The target was a DUF86 domain-containing protein from an unclassified Rhizobium.

Target sequence: MSASKAPLLRLRHIRDELDWILPTFHDVSFESFAADIVQIRAAERGLLIISEAAKALPIDMLDSYPQIEWHAVRSIGNLLRHEYERVEPRTLWRTVTVSLPRLSVVIDKMLADQAG

Starting minibinder sequence: DEAEELLEDLERAARSGGPLNALLFVFAYGVTNELDDLDEIERLLAAMRINHEHLKEFAERDGDPDDIAAAEHQRRQIEAYERRRERLRRERR

This is the structural model for those sequences.
Amino acid sequence: MSASKAPLLRLRHIRDELDWILPTFHDVSFESFAADIVQIRAAERGLLIISEAAKALPIDMLDSYPQIEWHAVRSIGNLLRHEYERVEPRTLWRTVTVSLPRLSVVIDKMLADQAG
Amino acid sequence: DEAEELLEDLERAARSGGPLNALLFVFAYGVTNELDDLDEIERLLAAMRINHEHLKEFAERDGDPDDIAAAEHQRRQIEAYERRRERLRRERR
């Protein structure tokens, strides 16, 4: 498989996760989110998959989209695996309701740029 | 006030959270880069310094280049806001 297809595959993996995350958490209140362990686990799982896919993207590509702090995105998975006992639900909620929509815009731009 | 609510959430997360909370705020917080109120900047800086310590400690423990770079990014944000604070202080004189 040519190396030129691997970045597209990883970008599509991120897009696929965002395609279910964004509508799932759209208009979800913090109170509803924090009371629902299924939503918390889904958000954590989605972030892990996004983080792992971002780790597989070429650094040179990521440097072209500095509006996202890619080292932070790539680092999320490391912390999730270390089993820290206190995940603050409000921080997670802001991530899926505010930060991930911003990432989605950049992912779409990256996908469009790769298709050219 | 949406800015006040965000600052309160950031302060709470910094005091009770670990490096994951710090990292998620590095990811999110670039959106609020137009603070002009000295009190808000002081509160932001206090929270960012706590977050930076969390990120630095984690990066030292695991040695991963992404974790090191995330901690360094937080340090650069702190320095940028320190310069903004000093600029605003001079303007008040």

All structures and binding outcomes described here were predicted computationally, not measured.

## Round 1: Positions 17, 27 and 67

Changing the binder's glycine 17 to alanine, phenylalanine 27 to glutamate and aspartate 67 to asparagine gave a large predicted loss. Phe27, in the loop after helix 2, had rested against the target's Val73, Ile76, Thr95, Ser99, Leu100 and Leu103; glutamate reached only Glu69, and the binder shifted. Asn67 kept a hydrogen bond to target Ser75 but lost Asn78, while position 17 made no lasting contact. A charge probably suited the largely nonpolar patch poorly, although no change was tested alone.

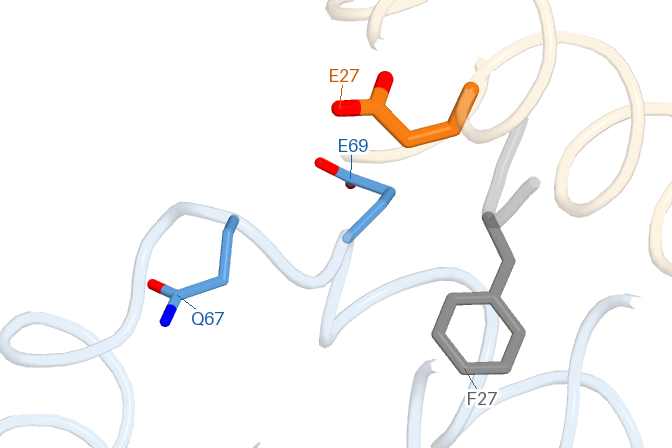
Phenylalanine 27 to glutamate near target Gln67 and Glu69, with the old binder overlaid on the new pose (old side chain gray, new orange, target residues blue). These views use one predicted model apiece and draw its polar contacts as dashes; the description keeps to bonds found in a majority of the models.

## Round 2: Position 25

Phenylalanine 25 to glutamine left the ranking essentially unchanged. This helix 2 residue had no stable target contact, and glutamine only grazed target Thr91. The starting design remained the parent sequence.

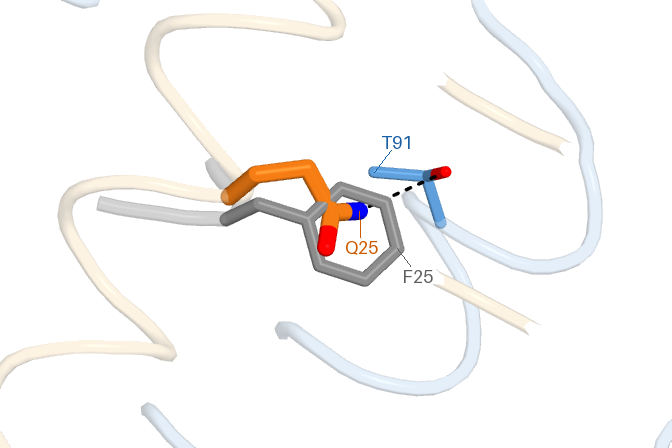
Phenylalanine 25 to glutamine, with target Thr91.

## Round 3: Position 26

Valine 26 to arginine was predicted to boost binding and was carried forward. Valine, on helix 2, had only brushed the target's Glu69 and Ala72. The longer, positively charged arginine formed a salt bridge with Glu69, a plausible source of the gain, even as binder Asp9 lost its bridge to target Arg94.

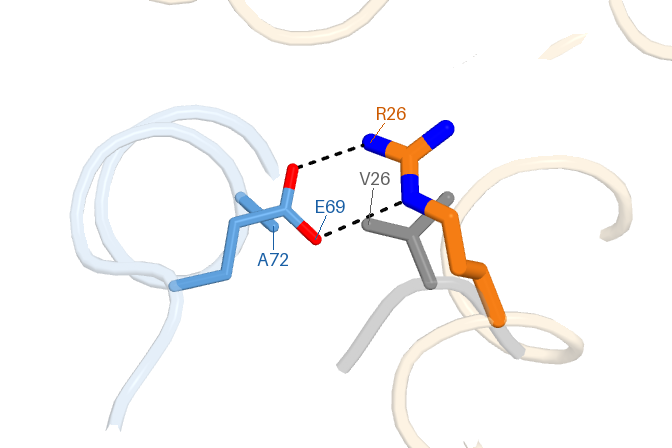
Valine 26 to arginine, with target Glu69 and Ala72.

## Round 4: Position 58

With phenylalanine 58 changed to methionine, the modelled interface deteriorated. The ring on helix 3 had covered the target's Asn78, Leu79 and His82, whereas methionine met only Leu79. A broad, flat side chain apparently fitted this surface better than a slender one.

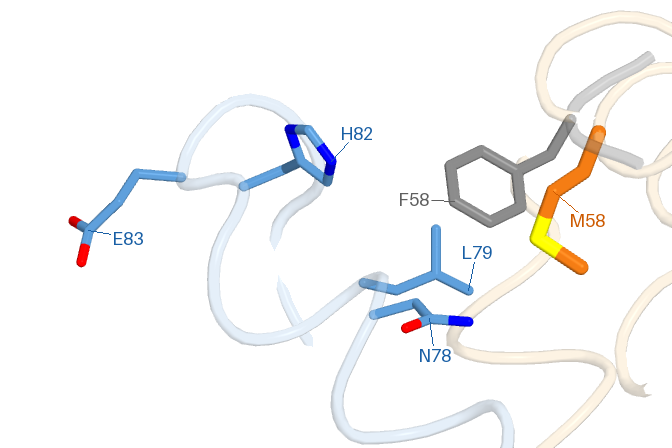
Phenylalanine 58 to methionine, with target Asn78, Leu79, His82 and Glu83.

## Round 5: Positions 16, 19 and 35

Together, serine 16 to tyrosine, proline 19 to alanine and leucine 35 to phenylalanine ranked level with the parent sequence. Tyr16, on helix 1, gained contact with the target loop from Arg86 to Pro89, Ala19 retained target Leu79, and position 35 stayed clear of the interface. The added contact brought no net benefit, and the changes were dropped.

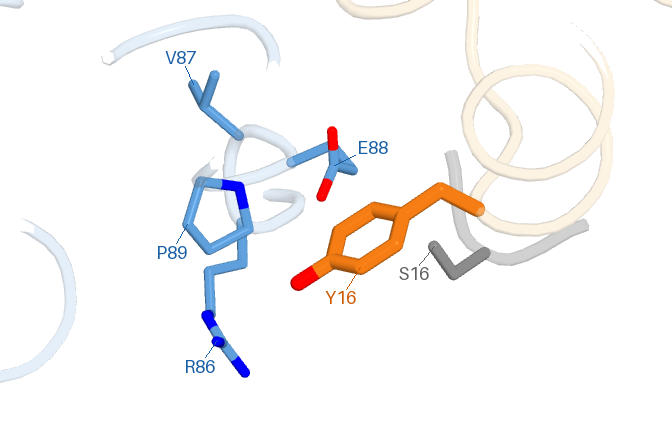
Serine 16 to tyrosine, with target Arg86, Val87, Glu88 and Pro89.

## Round 6: Positions 21, 26 and 58

A large predicted loss followed from changing asparagine 21 to valine, arginine 26 to tryptophan and phenylalanine 58 to lysine. The binder could no longer be placed with confidence. Asn21, on helix 2, had hydrogen-bonded to the target backbone at Arg86 and Glu88, which a valine side chain cannot do. The charge facing target Glu69 and the ring over Leu79 were also removed, so no single cause could be assigned.

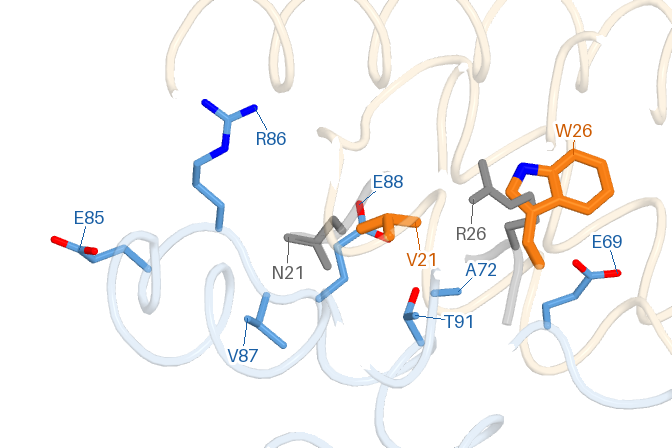
Asparagine 21 to valine and arginine 26 to tryptophan, with target residues including Glu69, Arg86 and Glu88.

## Round 7: Position 19

Proline 19 to alanine, on its own, made no appreciable difference to the ranking. Like proline, alanine lay against target Leu79 from helix 2. Its backbone also hydrogen-bonded to target Glu83, but either small residue seemed adequate, and proline stayed.

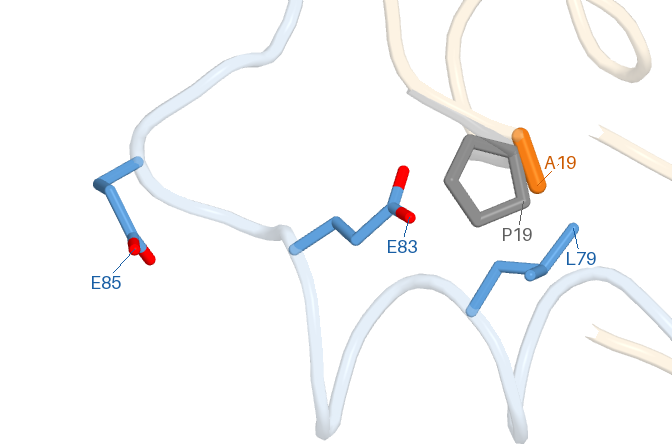
Proline 19 to alanine, with target Leu79, Glu83 and Glu85.

## Round 8: Positions 21, 26 and 29

The design carrying asparagine 21 to threonine, arginine 26 to tryptophan and tyrosine 29 to histidine ranked far lower. The binder moved, and Thr21, though polar, kept none of asparagine's hydrogen bonds. Trp26 touched target Glu69 without a salt bridge, and loop residue 29 exchanged contact with target Arg94 for a glancing one with Arg102. Any of these losses could have contributed.

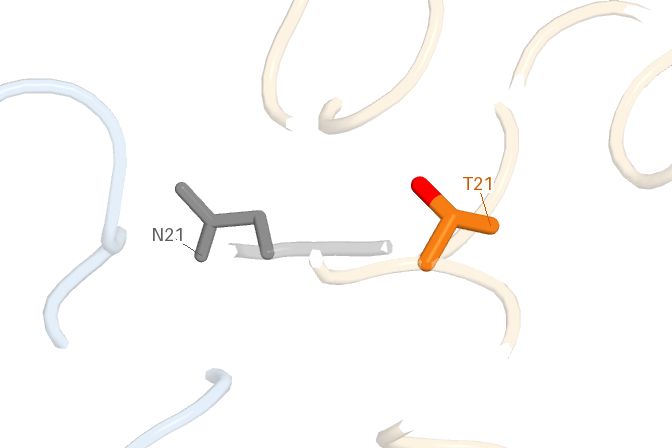
Asparagine 21 to threonine, with the old binder overlaid on the new pose and no target residue near enough to draw.

## Round 9: Position 23

The ranking held steady when leucine 23 was changed to isoleucine. From helix 2, leucine had contacted the target's Ala72, Ser75, Ile76 and Leu79; isoleucine kept only Ala72 and Leu79. Nonpolar character may have mattered more than exact shape. Leucine was retained.

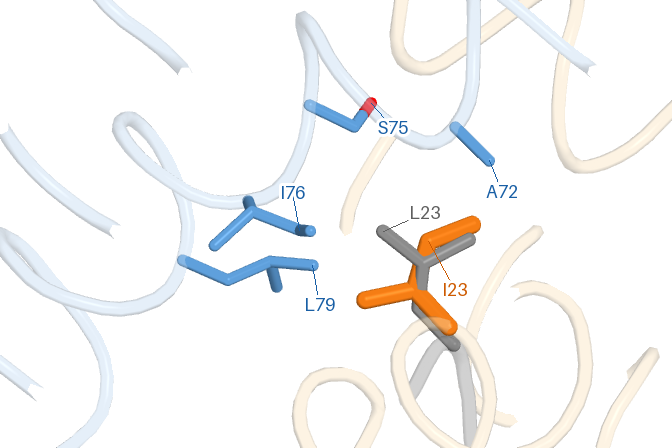
Leucine 23 to isoleucine, with target Ala72, Ser75, Ile76 and Leu79.

## Round 10: Positions 24, 28 and 66

Leucine 24 to glycine, alanine 28 to glycine and aspartate 66 to glutamate were together predicted to diminish binding greatly. Position 24 lost the target's Ile76 and Val87, position 28 lost Thr91, Arg94 and Thr95, and the binder slid. On helix 4, Glu66 kept a salt bridge to target Arg74 but lost the bridge to Lys55 and the hydrogen bond to His71. The glycines may have both removed nonpolar surface and loosened helix 2 and its following loop.

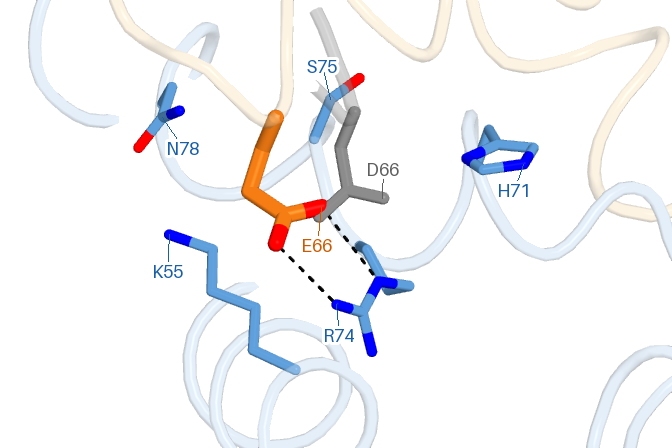
Aspartate 66 to glutamate, with target Lys55, His71, Arg74, Ser75 and Asn78.

## Round 11: Positions 12, 17 and 20

The modelled interface deteriorated sharply with arginine 12 changed to asparagine, glycine 17 to lysine and leucine 20 to arginine. Leu20, on helix 2, had nestled against the target's Leu79, Leu80 and Val87. Arginine lost Leu80 and brought a charge to this nonpolar cluster, while binder Leu23 lost target Ala72 and Ile76. That mismatch was a likely contributor, although position 12 also gave up target Glu88, and Lys17 found no partner.

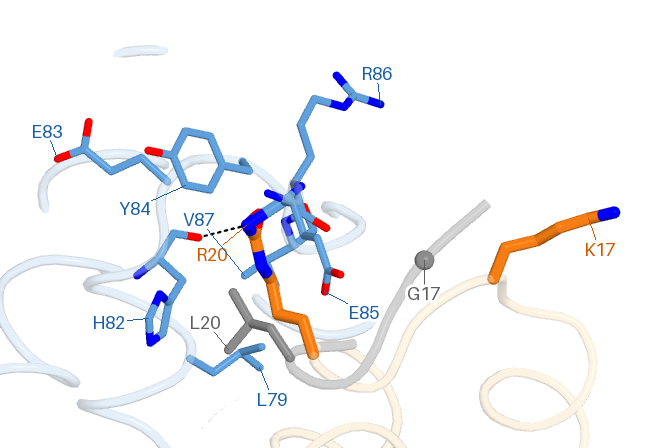
Leucine 20 to arginine and glycine 17 to lysine, with target residues including Leu79, Glu85, Arg86 and Val87.

## Round 12: Positions 21, 28 and 29

Changing asparagine 21 to phenylalanine, alanine 28 to arginine and tyrosine 29 to tryptophan produced a predicted loss. Phe21 traded the hydrogen bonds to the target loop for contact with Ile76 and Val87. In the shifted complex, Arg28 and Trp29 both reached target Gln67, away from Arg94. The three larger side chains may have been incompatible with the earlier seating.

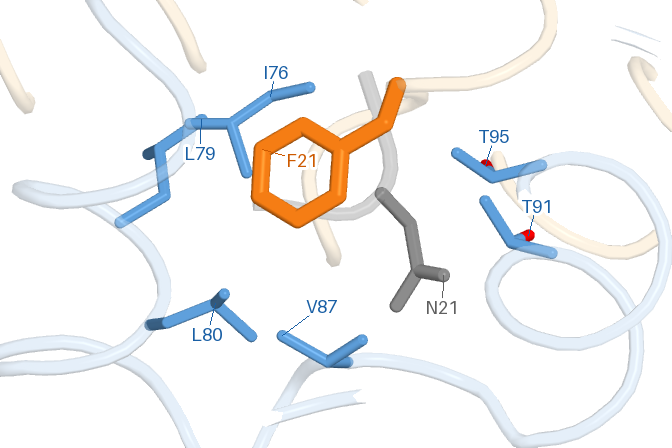
Asparagine 21 to phenylalanine, with the old binder overlaid on the new pose and target residues including Ile76 and Val87.

## Round 13: Position 9

Aspartate 9 to alanine ranked higher and entered the parent sequence alongside Arg26. On helix 1, aspartate had by then only skimmed target Arg90, and alanine made no persistent contact. The contacts did not explain the gain.

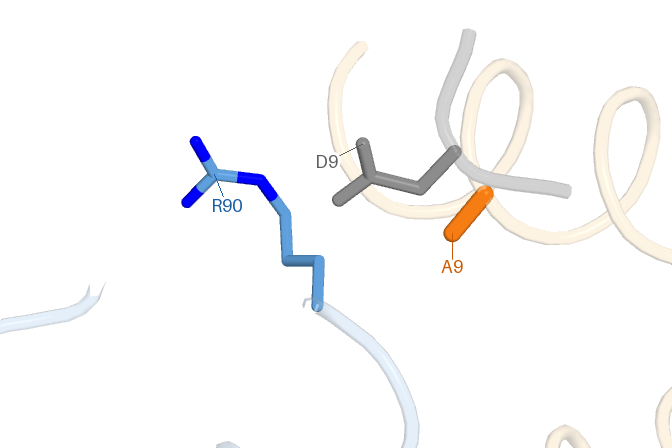
Aspartate 9 to alanine, with target Arg90.

## Round 14: Position 16

Serine 16 to tyrosine, tested alone, gave neither a predicted gain nor a loss. Serine had just reached target Glu85; tyrosine leaned on Arg86 and Glu88, while binder Phe58 lost target Glu83. The ring was accommodated without evident benefit and was not adopted.

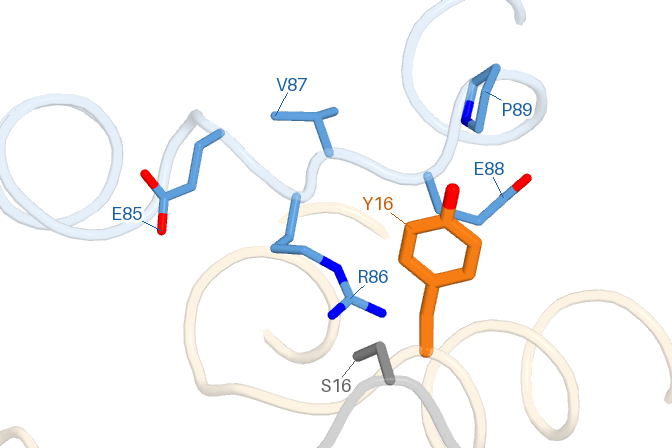
Serine 16 to tyrosine, with the target loop from Glu85 to Pro89.

## Round 15: Position 28

Alanine 28 to tyrosine ranked far below the parent sequence. This loop alanine had sat against the target's Thr91, Arg94 and Thr95, with backbone hydrogen bonds to Arg94 and Ser99. Tyrosine hydrogen-bonded to Arg94 and reached Val98, but lost both threonines and Ser99, and binder Tyr29 lost Arg94. The ring was probably too bulky for so close an approach.

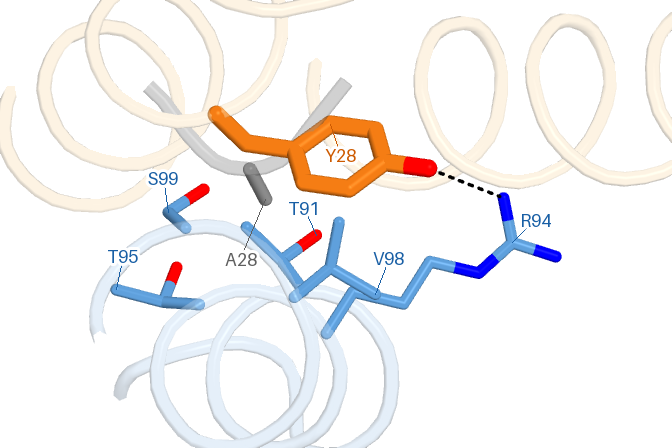
Alanine 28 to tyrosine, with target Thr91, Arg94, Thr95, Val98 and Ser99.

## Round 16: Position 61

Predicted binding was little altered by arginine 61 to asparagine. The change removed a salt bridge from helix 3 to target Glu83, while binder residues 16 and 20 gained backbone hydrogen bonds to the same target loop. The bridge appeared dispensable or compensated, and arginine remained.

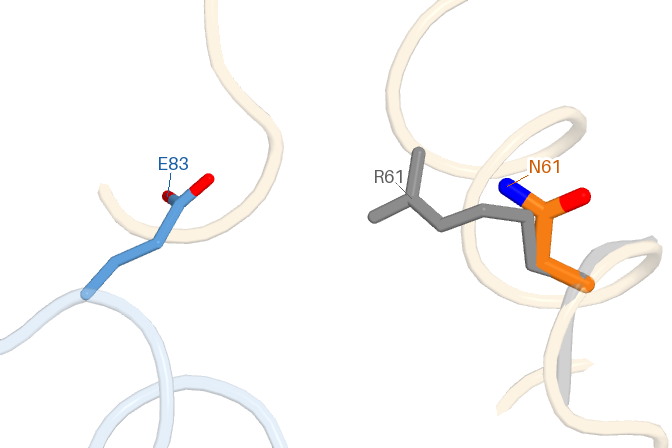
Arginine 61 to asparagine, with target Glu83.

## Round 17: Position 5

Glutamate 5 to isoleucine ranked about the same as the parent sequence and was set aside. The helix 1 glutamate had made only marginal contact with target Arg94, so little was apparently at stake when isoleucine made none.

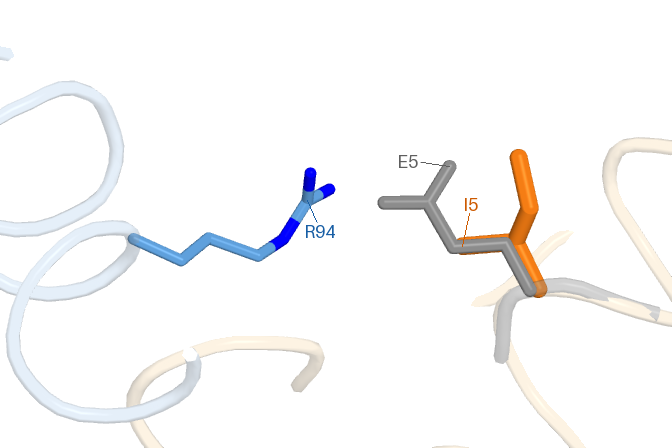
Glutamate 5 to isoleucine, with target Arg94.

## Round 18: Positions 9, 16 and 25

With alanine 9 changed back to aspartate, serine 16 to tyrosine and phenylalanine 25 to alanine, the modelled interface improved, and all three were kept. Asp9 and the binder's unchanged Glu5 now formed salt bridges with target Arg94. Tyr16 rested on target Glu88, and Ala25 made no lasting contact. Since tyrosine alone had been neutral and removing Asp9 had earlier helped, the gain may have depended on the combination.

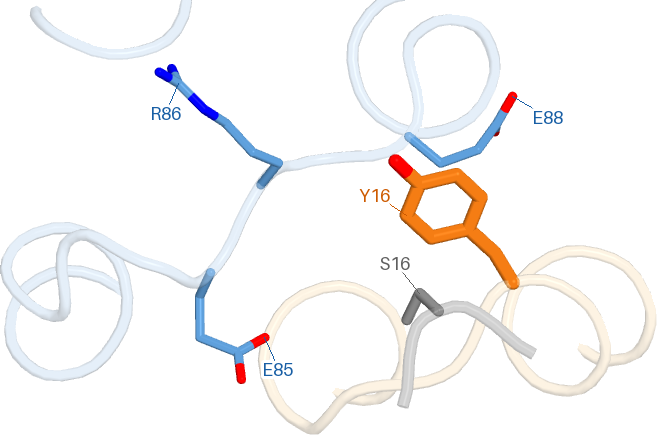
Serine 16 to tyrosine, with target Glu85, Arg86 and Glu88.

## Round 19: Position 77

Glutamine 77 to alanine caused a large predicted loss. The helix 4 glutamine had only brushed target Glu69, and alanine did not reach it. Binder Phe27, however, lost its backbone hydrogen bond to Glu69 and its contact with Ile76, while gaining Leu100. Gln77 may have helped position that loop, but its direct contact could hardly explain the loss.

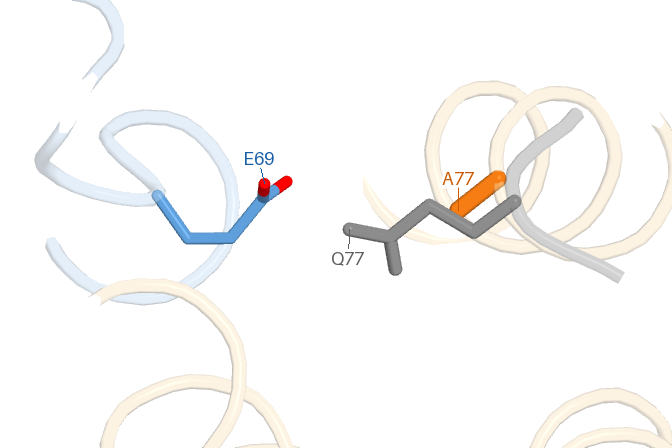
Glutamine 77 to alanine, with target Glu69.

## The final design

The best design came from round 18 and ranked far higher than the start, with a confidently predicted interface. It carried three net changes: serine 16 to tyrosine, phenylalanine 25 to alanine and valine 26 to arginine.

Final sequence: DEAEELLEDLERAARYGGPLNALLARFAYGVTNELDDLDEIERLLAAMRINHEHLKEFAERDGDPDDIAAAEHQRRQIEAYERRRERLRRERR

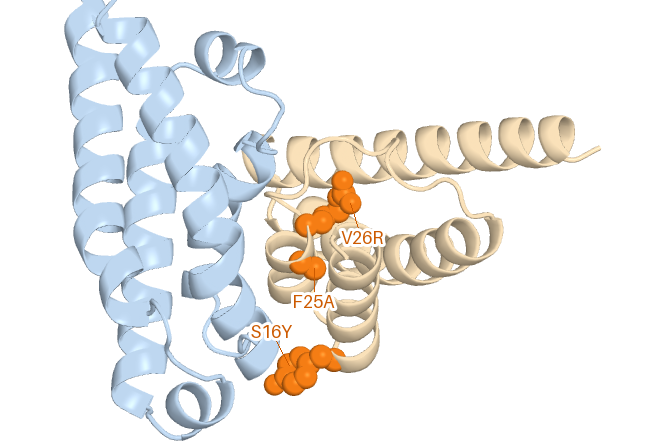
The final complex, with the target pale blue, the binder pale orange and side chains differing from the start as orange spheres.

The predictions favored a nonpolar center, with binder Leu20, Leu23, Leu24 and Phe27 covering the target surface around Val73, Ile76, Leu79 and Val87. Isoleucine was tolerated at 23. Single changes supported an aromatic ring at 58 against target Leu79 and His82, a small alanine at 28 and glutamine at 77. They also supported arginine at 26, although its bridge to target Glu69 was not among the final contacts.

Around this center, the modelled complex used binder Asn21 to hydrogen-bond to the target loop at Arg86 and Glu88, and Asp64, Asp66 and Asp67 to engage target His71, Arg74, Ser75 and Asn78. Acidic residues on helix 1 paired with target Arg94 and Arg102, though their value depended on context.

The predictions disfavored bulk at 28, methionine at 58 and alanine at 77. On the weaker evidence of combined changes, they also argued against charges at 20 or 27, glycines at 24 and 28, and replacing Asn21.